# A minibinder on the surface of a GIY-YIG domain

The surface this binder covers is a composite of a short helical segment, neighbouring loops and several strand residues, with aromatic, polar and charged side chains close together. It belongs to a GIY-YIG domain-containing protein from a Poribacteria bacterium.

Target sequence: MSKIEDFAFYGVTGHQYIFQVYPIGTEFKDIGGVYIFSRREINSQGSGTHNLLYIGQSISFPRRLTRLHDKWNSVFRNGGNCVCVYSDLNDGNRNKIEEDLIRKYQPPLNKRFE

Starting binder, 87 residues: MKKDDDEPLTPEEILETLKYMASLKKGVKPKLEKDEDKGSLKIEVTVTDKSNVSFVKIFLNALKDEYISAKEEPDKKGTKFYLYFKN

The predicted pose of the binder on its target:
Amino acid sequence: MSKIEDFAFYGVTGHQYIFQVYPIGTEFKDIGGVYIFSRREINSQGSGTHNLLYIGQSISFPRRLTRLHDKWNSVFRNGGNCVCVYSDLNDGNRNKIEEDLIRKYQPPLNKRFE
Amino acid sequence: MKKDDDEPLTPEEILETLKYMASLKKGVKPKLEKDEDKGSLKIEVTVTDKSNVSFVKIFLNALKDEYISAKEEPDKKGTKFYLYFKN
Repeated sequence: MSKIEDFAFYGVTGHQYIFQVYPIGTEFKDIGGVYIFSRREINSQGSGTHNLLYIGQSISFPRRLTRLHDKWNSVFRNGGNCVCVYSDLNDGNRNKIEEDLIRKYQPPLNKRFE
Repeated sequence: MKKDDDEPLTPEEILETLKYMASLKKGVKPKLEKDEDKGSLKIEVTVTDKSNVSFVKIFLNALKDEYISAKEEPDKKGTKFYLYFKN
């Protein structure tokens, strides 16, 4: 797997989550957790920064993180280049982590319809 | 401002996406070209670091519904990919 880096994101609760960062299109083993589509850019100091475009969770990354994802094209249109993943086997944990991060970062593609 | 989620990417949007992909690695250079004879657009991605060929293939596969075909050719200092689009 072509991992780019580990990266820390912090929820509205202040809890730290260490995500593994990969290029979009990476094929994952059949594991689940929380995922983030991001636009990663290198700043003038050579460090990576992330703009979080969409946050979701799934019991299966390979089933969810495909071209059939309903935000696939929108992520690319917004300059998305990375998918960041955090493995977690507990349904309740995944939902709470997803909510904690969505509340903190307010990603533009997480707006529901409306 | 924001297009419908279902709208296909234009070749110009694909070029910009590929520039963001290229920023993740060294030696990956996308370029938009015109085929004046056919009036169609194509994208050339030059990969000068052989260790990044598989990375580029992963990203091109993620976009494969957005182009008609892709071609991989050897180059003097690496590999070139060509993406072809409909008119």

All structures here are modelled, and each verdict on binding is a prediction from a computed interface score, not a measurement. Edits are always in the binder. Each mutant is built on and compared with the reference, the best design so far, which is initially the starting binder.

## The loop beside Arg67 and the face of helix 2

Mutant 1 carries p.Lys64Glu. Lys64, in a binder loop, lies against the target's Arg67 despite their shared positive charge. The edit is predicted to impair binding severely. No reliable bound arrangement emerges, although an acid might seem a natural partner for arginine. The binder's adjacent Asp65 already pairs with Arg67, so another acid may simply crowd this loop with negative charge.

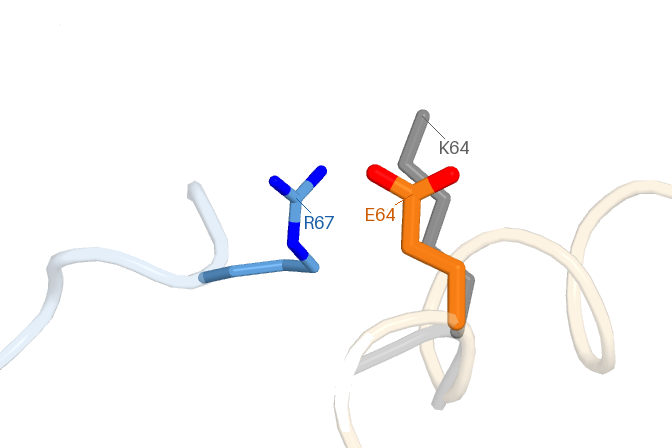
The p.Lys64Glu edit near target Arg67, overlaid on the reference pose, with the old side chain gray, the new one orange and target residues blue. The close-ups each come from a single predicted structure, whose polar contacts are dashed; a bond that most other predictions lack is treated as absent in the text.

Mutant 2 combines p.Leu24Tyr, p.Ile58Tyr and p.Lys64Tyr. Leu24, in helix 2, nestles among the target's Ile4, Arg40, Asn81 and Cys82; Ile58, in helix 3, covers target Gly25; and Lys64 meets target Arg67. By the score, this mutant is far inferior. Its placement is uncertain. The rings may be too bulky, but none can be blamed individually.

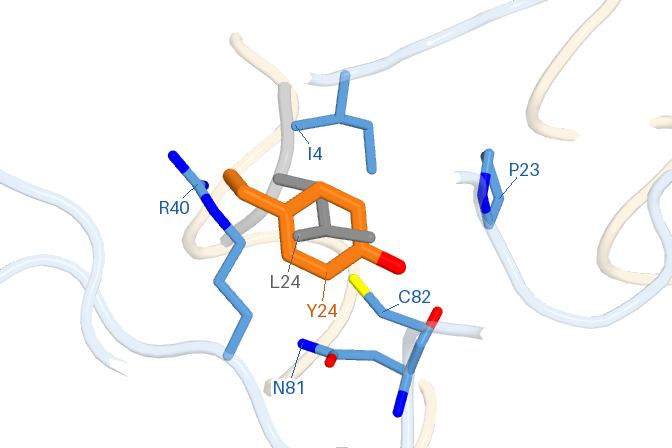
The p.Leu24Tyr edit on the reference pose, among target Ile4, Pro23, Arg40, Asn81 and Cys82.

Mutant 3 alters helix 2 with p.Tyr20Arg, p.Met21Thr and p.Leu24Tyr. Tyr20 spreads over the target's Arg39, Glu41, Gly79 and Asn81, with a backbone hydrogen bond to the last. Met21 only brushes target Asn81, and Leu24 fills the neighbouring niche. The mutant is predicted to bind worse. Arg20 brings positive charge close to target Arg39, Thr21 stays marginal, and Tyr24 lies on target Glu41 and Ile42 instead of in the niche. Repulsion and lost packing could both contribute.

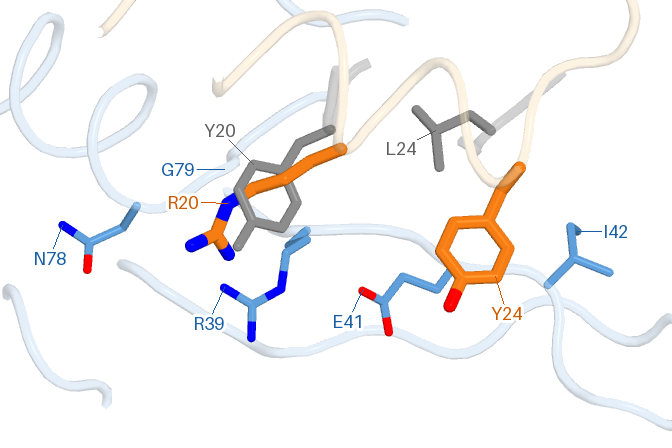
The p.Leu24Tyr and p.Tyr20Arg edits near target Arg39, Glu41, Ile42 and Gly79, with the old binder overlaid on the new pose.

In mutant 4, p.Leu9Ile changes a residue in the loop before helix 2 that rests on target Arg77. This is predicted to destabilize the complex. Ile9 still touches that arginine, and binder Leu24 even gains contact with target Pro23, so the contacts offer no explanation. Branching nearer the backbone may suit this loop less well.

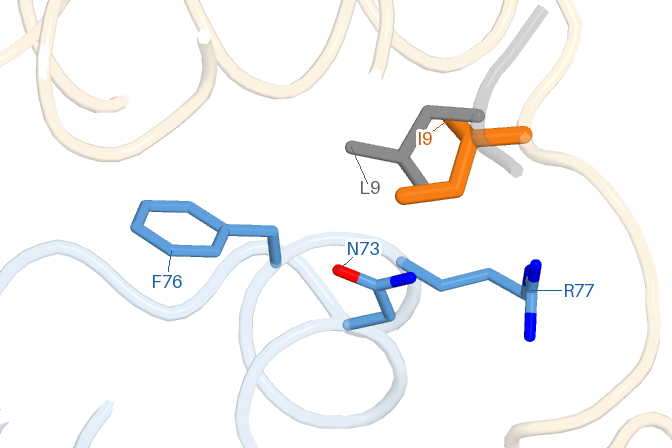
The p.Leu9Ile edit beside target Asn73, Phe76 and Arg77.

Mutant 5 places p.Lys64Asp at the lysine that leans on target Arg67. Predicted binding is much worse, and the model finds no dependable docking. Both acids now give the same result, which suggests that the local charge balance, or packing by the long lysine stem, outweighs a possible salt bridge.

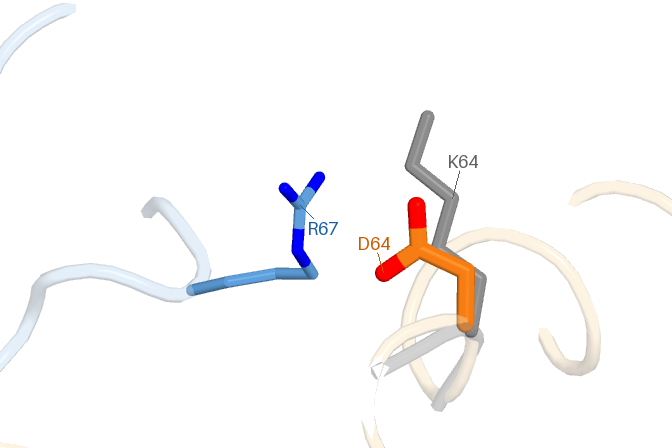
The p.Lys64Asp edit on the reference pose, beside target Arg67.

Mutant 6 introduces p.Tyr20Leu, replacing the ring that spans target Arg39, Glu41, Gly79 and Asn81. It is far inferior by the score. Leu20 keeps the backbone hydrogen bond and loses only the contact with target Glu41, which hardly accounts for so large a drop. A purely hydrocarbon side chain may be a poor match for these polar surroundings.

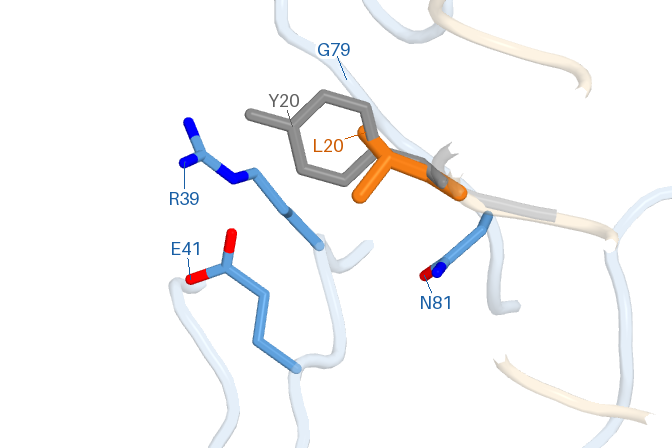
The p.Tyr20Leu edit among target Arg39, Glu41, Gly79 and Asn81.

Mutant 7 brings together p.Thr17Pro, p.Ser23Gln and p.Lys64Glu. In helix 2, Thr17 touches target Phe76 and hydrogen-bonds to its backbone, while Ser23 grazes target Arg40, Ile42 and Asn81. Lys64 flanks target Arg67. The set is predicted to destabilize the complex greatly, and no trustworthy pose results. Proline tends to disrupt helices, but p.Lys64Glu is comparably costly alone, so the other edits cannot be judged.

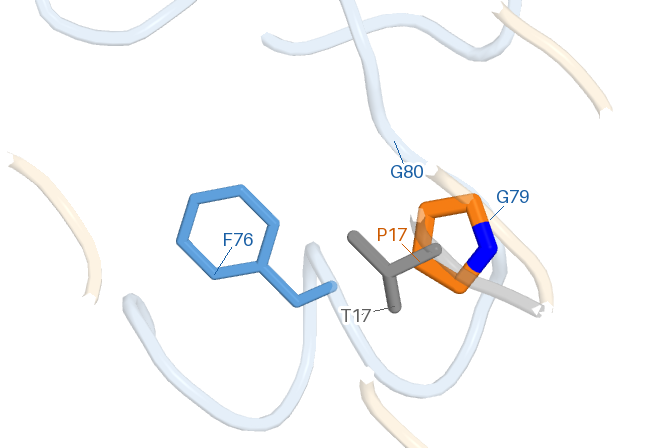
The p.Thr17Pro edit on the reference pose, near target Phe76, Gly79 and Gly80.

## The surface from Gly25 across Phe76 to Asn81

Mutant 8 contains p.Leu24Trp, p.Ala62Met and p.Leu63Asp. Leu24 occupies the niche by target Ile4 and Cys82. In helix 3, Ala62 makes a backbone hydrogen bond to target Trp72, and Leu63 sits against target Phe76. The mutant is predicted to bind far worse, with no well-defined position on the target. Overfilling either of the first two sites, or pressing a charge against an aromatic ring, could be responsible.

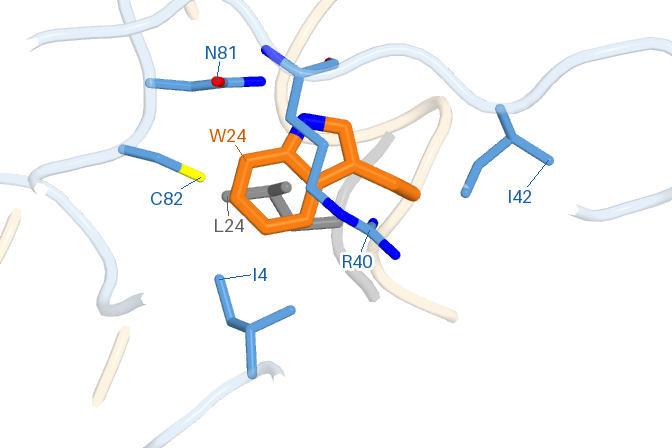
The p.Leu24Trp edit on the reference pose, among target Ile4, Arg40, Ile42, Asn81 and Cys82.

Mutant 9 has the single edit p.Ile58Met, where helix 3 covers target Gly25. A large impairment of binding is predicted. Met58 actually reaches further, touching target Pro23 and Thr26 as well, so the loss is not evident from the contacts. Compact, branched isoleucine may fit the exposed glycine backbone better than a flexible chain does.

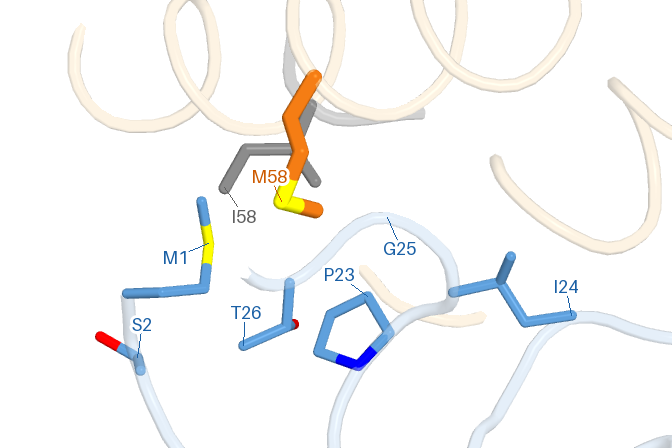
The p.Ile58Met edit near target Pro23, Ile24, Gly25 and Thr26.

Mutant 10 carries p.Tyr20Asn, removing the ring that lies across target Arg39, Glu41, Gly79 and Asn81. The edit is predicted to improve binding, and this mutant becomes the reference. Asn20 touches target Gly79 and preserves the backbone hydrogen bond to Asn81. Binder Leu9 gains target Asn73, binder Phe59 trades target Phe76 for Pro23, and binder Thr17 loses its hydrogen bond. A small, neutral, polar side chain plausibly lets the helix settle while avoiding leucine's mismatch and arginine's charge.

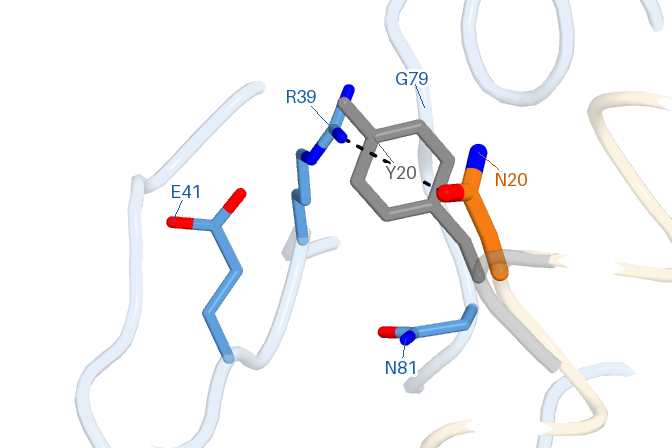
The p.Tyr20Asn edit among target Arg39, Glu41, Gly79 and Asn81.

## The edges around the target's helical segment

Mutant 11 adds p.Glu7Ile, p.Thr17Ser and p.Asp65Tyr. Glu7, in a loop, makes backbone hydrogen bonds to target Asn73 and Arg77, Thr17 rests on target Phe76, and Asp65 forms a salt bridge with target Arg67. Superior by the score, the mutant takes over as the reference with all three edits. Ile7 retains the backbone bonds, Ser17 only skims Phe76, and Tyr65 has no lasting target contact. Binder Glu66 loses its bond to target Asn73, while binder Asp5 gains one and packs against target Asp70 and Lys71. Closer seating of helix 1 may explain the gain, though no single edit can be credited.

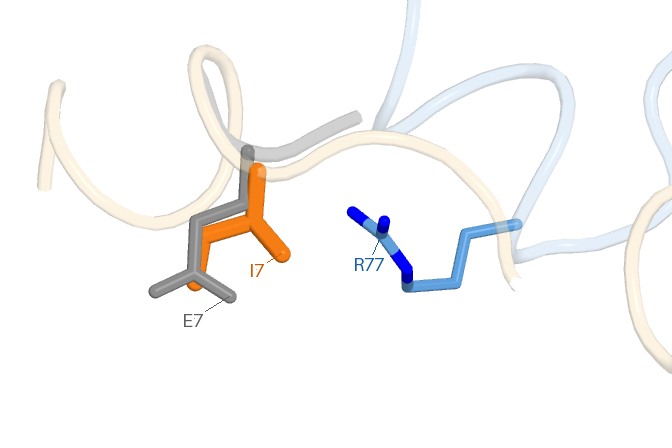
The p.Glu7Ile edit beside target Arg77.

Mutant 12 introduces p.Asp4Ser in helix 1, where Asp4 makes a backbone hydrogen bond to target Arg77. Predicted binding is essentially unchanged, and the reference stands. Ser4 only grazes target Ser74 and Arg77, suggesting that this peripheral bond contributes little.

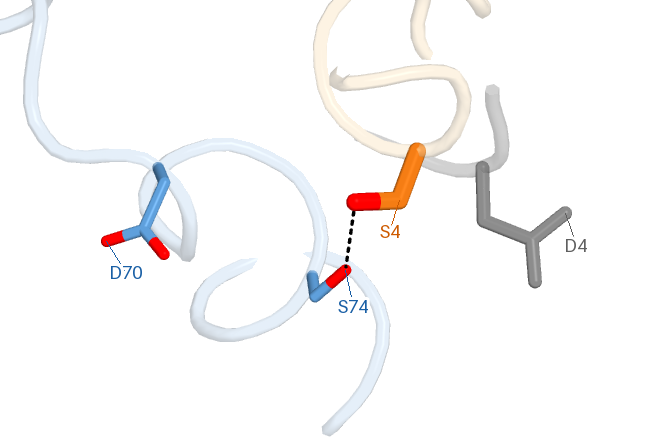
The p.Asp4Ser edit near target Asp70 and Ser74.

In mutant 13, p.Tyr65Ala trims a loop residue that has no persistent contact with the target. The result is inferior by the score. Ala65 is equally detached, but binder Ala62 loses its packing against target Trp72, while binder Leu9 regains target Asn73. The tyrosine may act indirectly, supporting the end of helix 3.

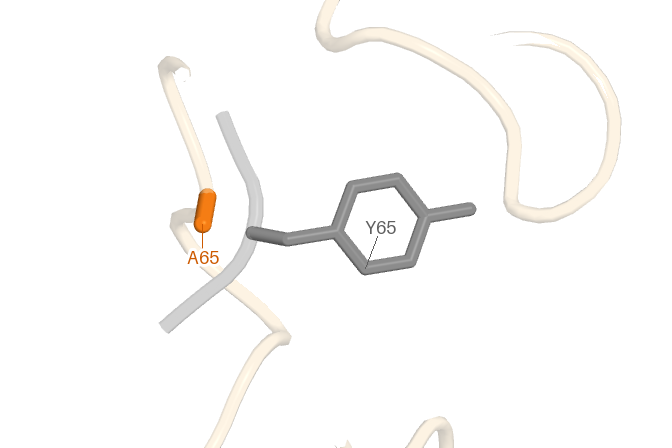
The p.Tyr65Ala edit, with the old binder overlaid on the new pose and no target residue close enough to draw.

Mutant 14 applies p.Lys64Pro to the lysine lying along target Arg67. The complex is predicted to be destabilized. Pro64 moves onto target Trp72, Asn73 and Phe76, and binder Leu63 gains a backbone hydrogen bond to Arg67. However, binder Leu24, Phe59 and Ala62 lose contact with target Pro23, Asn81 and Trp72, respectively. The stiffer loop seems to gain local packing at the expense of the wider fit.

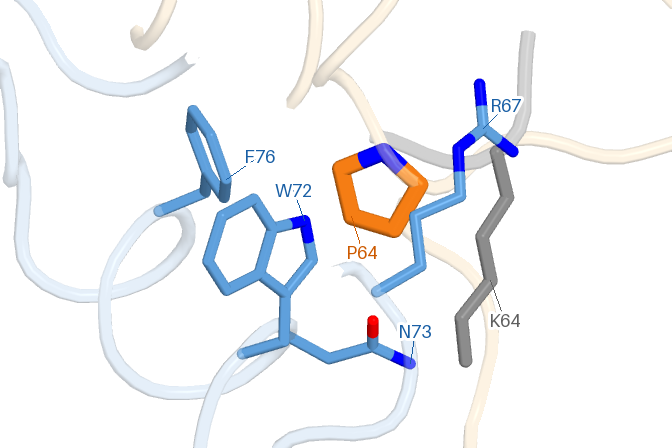
The p.Lys64Pro edit near target Arg67, Trp72, Asn73 and Phe76, with the old binder overlaid on the new pose.

Mutant 15 joins p.Asp6Thr, p.Lys64Pro and p.Lys86Asn. Asp6, in helix 1, lightly touches target Asn73; Lys64 lies along target Arg67; and Lys86, in strand 4, has no stable target contact. This combination is predicted to bind worse. Thr6 and Asn86 remain peripheral, and Pro64 shifts as before. Binder Asp5, Leu9 and Leu24 lose packing on target Lys71, Phe76 and Pro23, respectively. The proline alone could account for the decline.

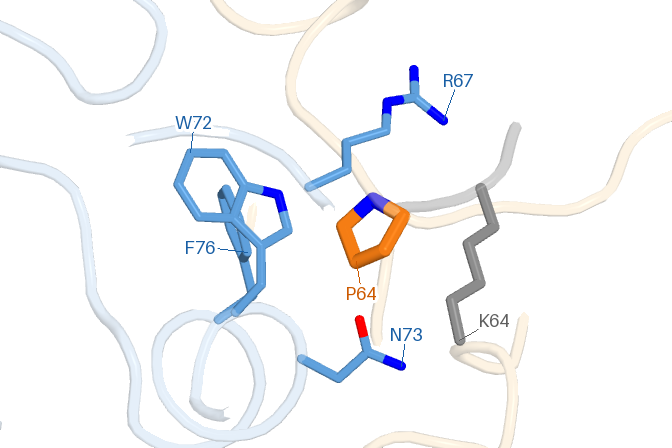
The p.Lys64Pro edit of mutant 15 beside target Arg67, Trp72, Asn73 and Phe76, with the old binder overlaid on the new pose.

Mutant 16 carries p.Asp75Ser, in a binder loop that does not steadily engage the target at this position. It is on a par with the reference by the score and is not carried forward. Ser75 also stays clear of the target, so the charge here probably matters little.

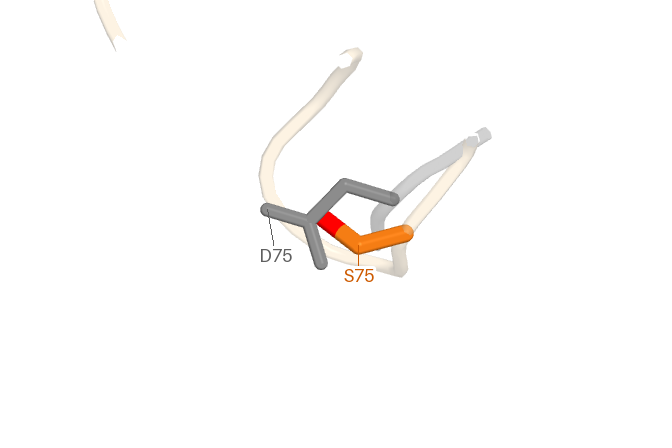
The p.Asp75Ser edit, with no target residue near enough to draw.

## The face of helix 3

Mutant 17 combines p.Leu24Lys, p.Phe59Ile and p.Asn61Asp. Leu24 contacts target Ile4, Pro23, Arg40, Asn81 and Cys82. Phe59 in this reference bridges target Ile24, Phe76 and Asn81, and Asn61 makes a backbone hydrogen bond to target Arg67. Together the edits are predicted to impair binding greatly, and the model cannot place the binder with confidence. A positive charge beside Arg40 and the loss of the bridging ring are both plausible causes.

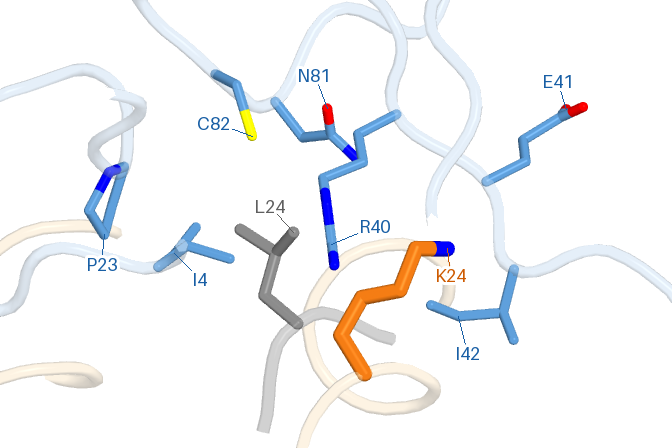
The p.Leu24Lys edit near target Ile4, Pro23, Arg40, Asn81 and Cys82.

Mutant 18 contains p.Ser17Thr, p.Ile58Val and p.Asn61Ile. Ser17 skims target Phe76, Ile58 covers target Gly25, and Asn61 bonds to target Arg67. Predicted binding is worse. Thr17 restores packing on Phe76 and Val58 still meets Gly25, but Ile61 makes no steady contact. The missing hydrogen bond or thinner coverage by valine may be to blame.

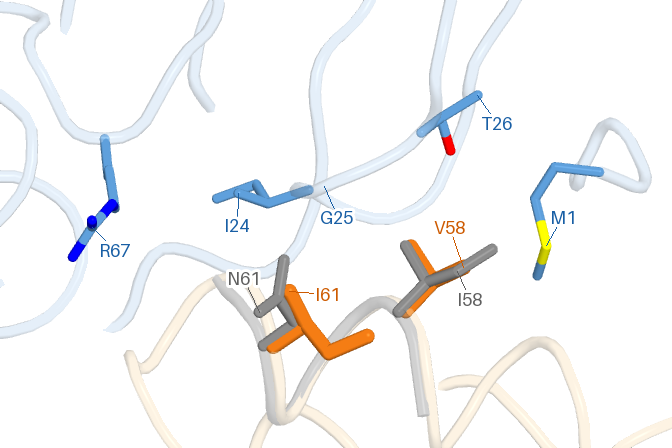
The p.Ile58Val and p.Asn61Ile edits near target Ile24, Gly25, Thr26 and Arg67.

Mutant 19 brings p.Lys25Tyr, p.Phe59Gln and p.Leu63Lys. Lys25, in a loop, just reaches target Ser2; Phe59 spans target Ile24, Phe76 and Asn81; and Leu63 adjoins that same Phe76. The score rates this mutant far inferior. Tyr25 lies on target Pro23, Gln59 hydrogen-bonds to the backbone of target Ile24, and Lys63 still touches Phe76. Binder Asp5 loses its backbone bond to target Asn73. Polar groups probably substitute poorly for the hydrophobic cluster, although the edits are not separated.

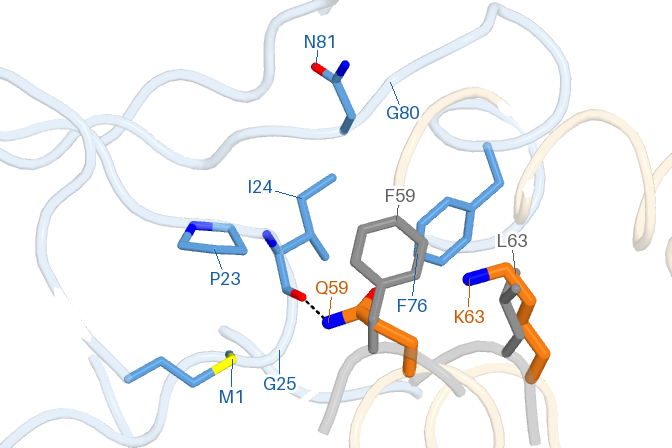
The p.Phe59Gln and p.Leu63Lys edits near target Pro23, Ile24, Phe76 and Asn81.

## The interface as a whole

The best design is mutant 11, carrying p.Glu7Ile, p.Thr17Ser, p.Tyr20Asn and p.Asp65Tyr. Its interface is confidently modelled, and it is predicted to bind far better than the starting binder.

Final sequence: MKKDDDIPLTPEEILESLKNMASLKKGVKPKLEKDEDKGSLKIEVTVTDKSNVSFVKIFLNALKYEYISAKEEPDKKGTKFYLYFKN

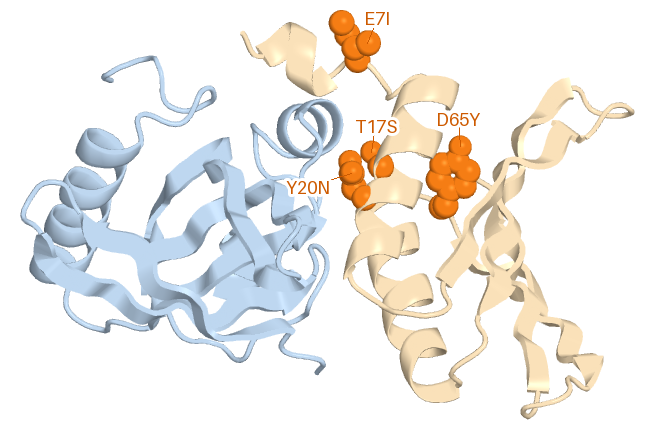
The whole final complex, with the target pale blue, the binder pale orange and side chains that differ from the start as orange spheres.

The predictions favor a hydrophobic centre of well-fitted side chains. Binder Leu24 fills the niche by target Ile4 and Cys82, Phe55 and Ile58 cover target Pro23 and Gly25, and Phe59 and Leu63 meet target Phe76. Methionine is disfavored at position 58. Bulkier or charged residues at position 24 and polar ones at 59 and 63 also fare poorly, though only in combinations.

Around this centre, the predictions favor small, neutral asparagine at binder position 20, hydrogen-bonding to target Gly79 and Asn81, over tyrosine or leucine. Binder Asp5 engages the target's helical segment. Target Arg77 is held by backbone bonds from binder positions 7 and 8, a salt bridge from Glu13, and packing from position 9, where leucine is preferred to isoleucine. Near target Arg67, the models favor keeping binder Lys64, avoiding acids or proline there, and choosing tyrosine over alanine at position 65. On this surface, neither an opposite charge nor an extra contact is enough to predict better binding.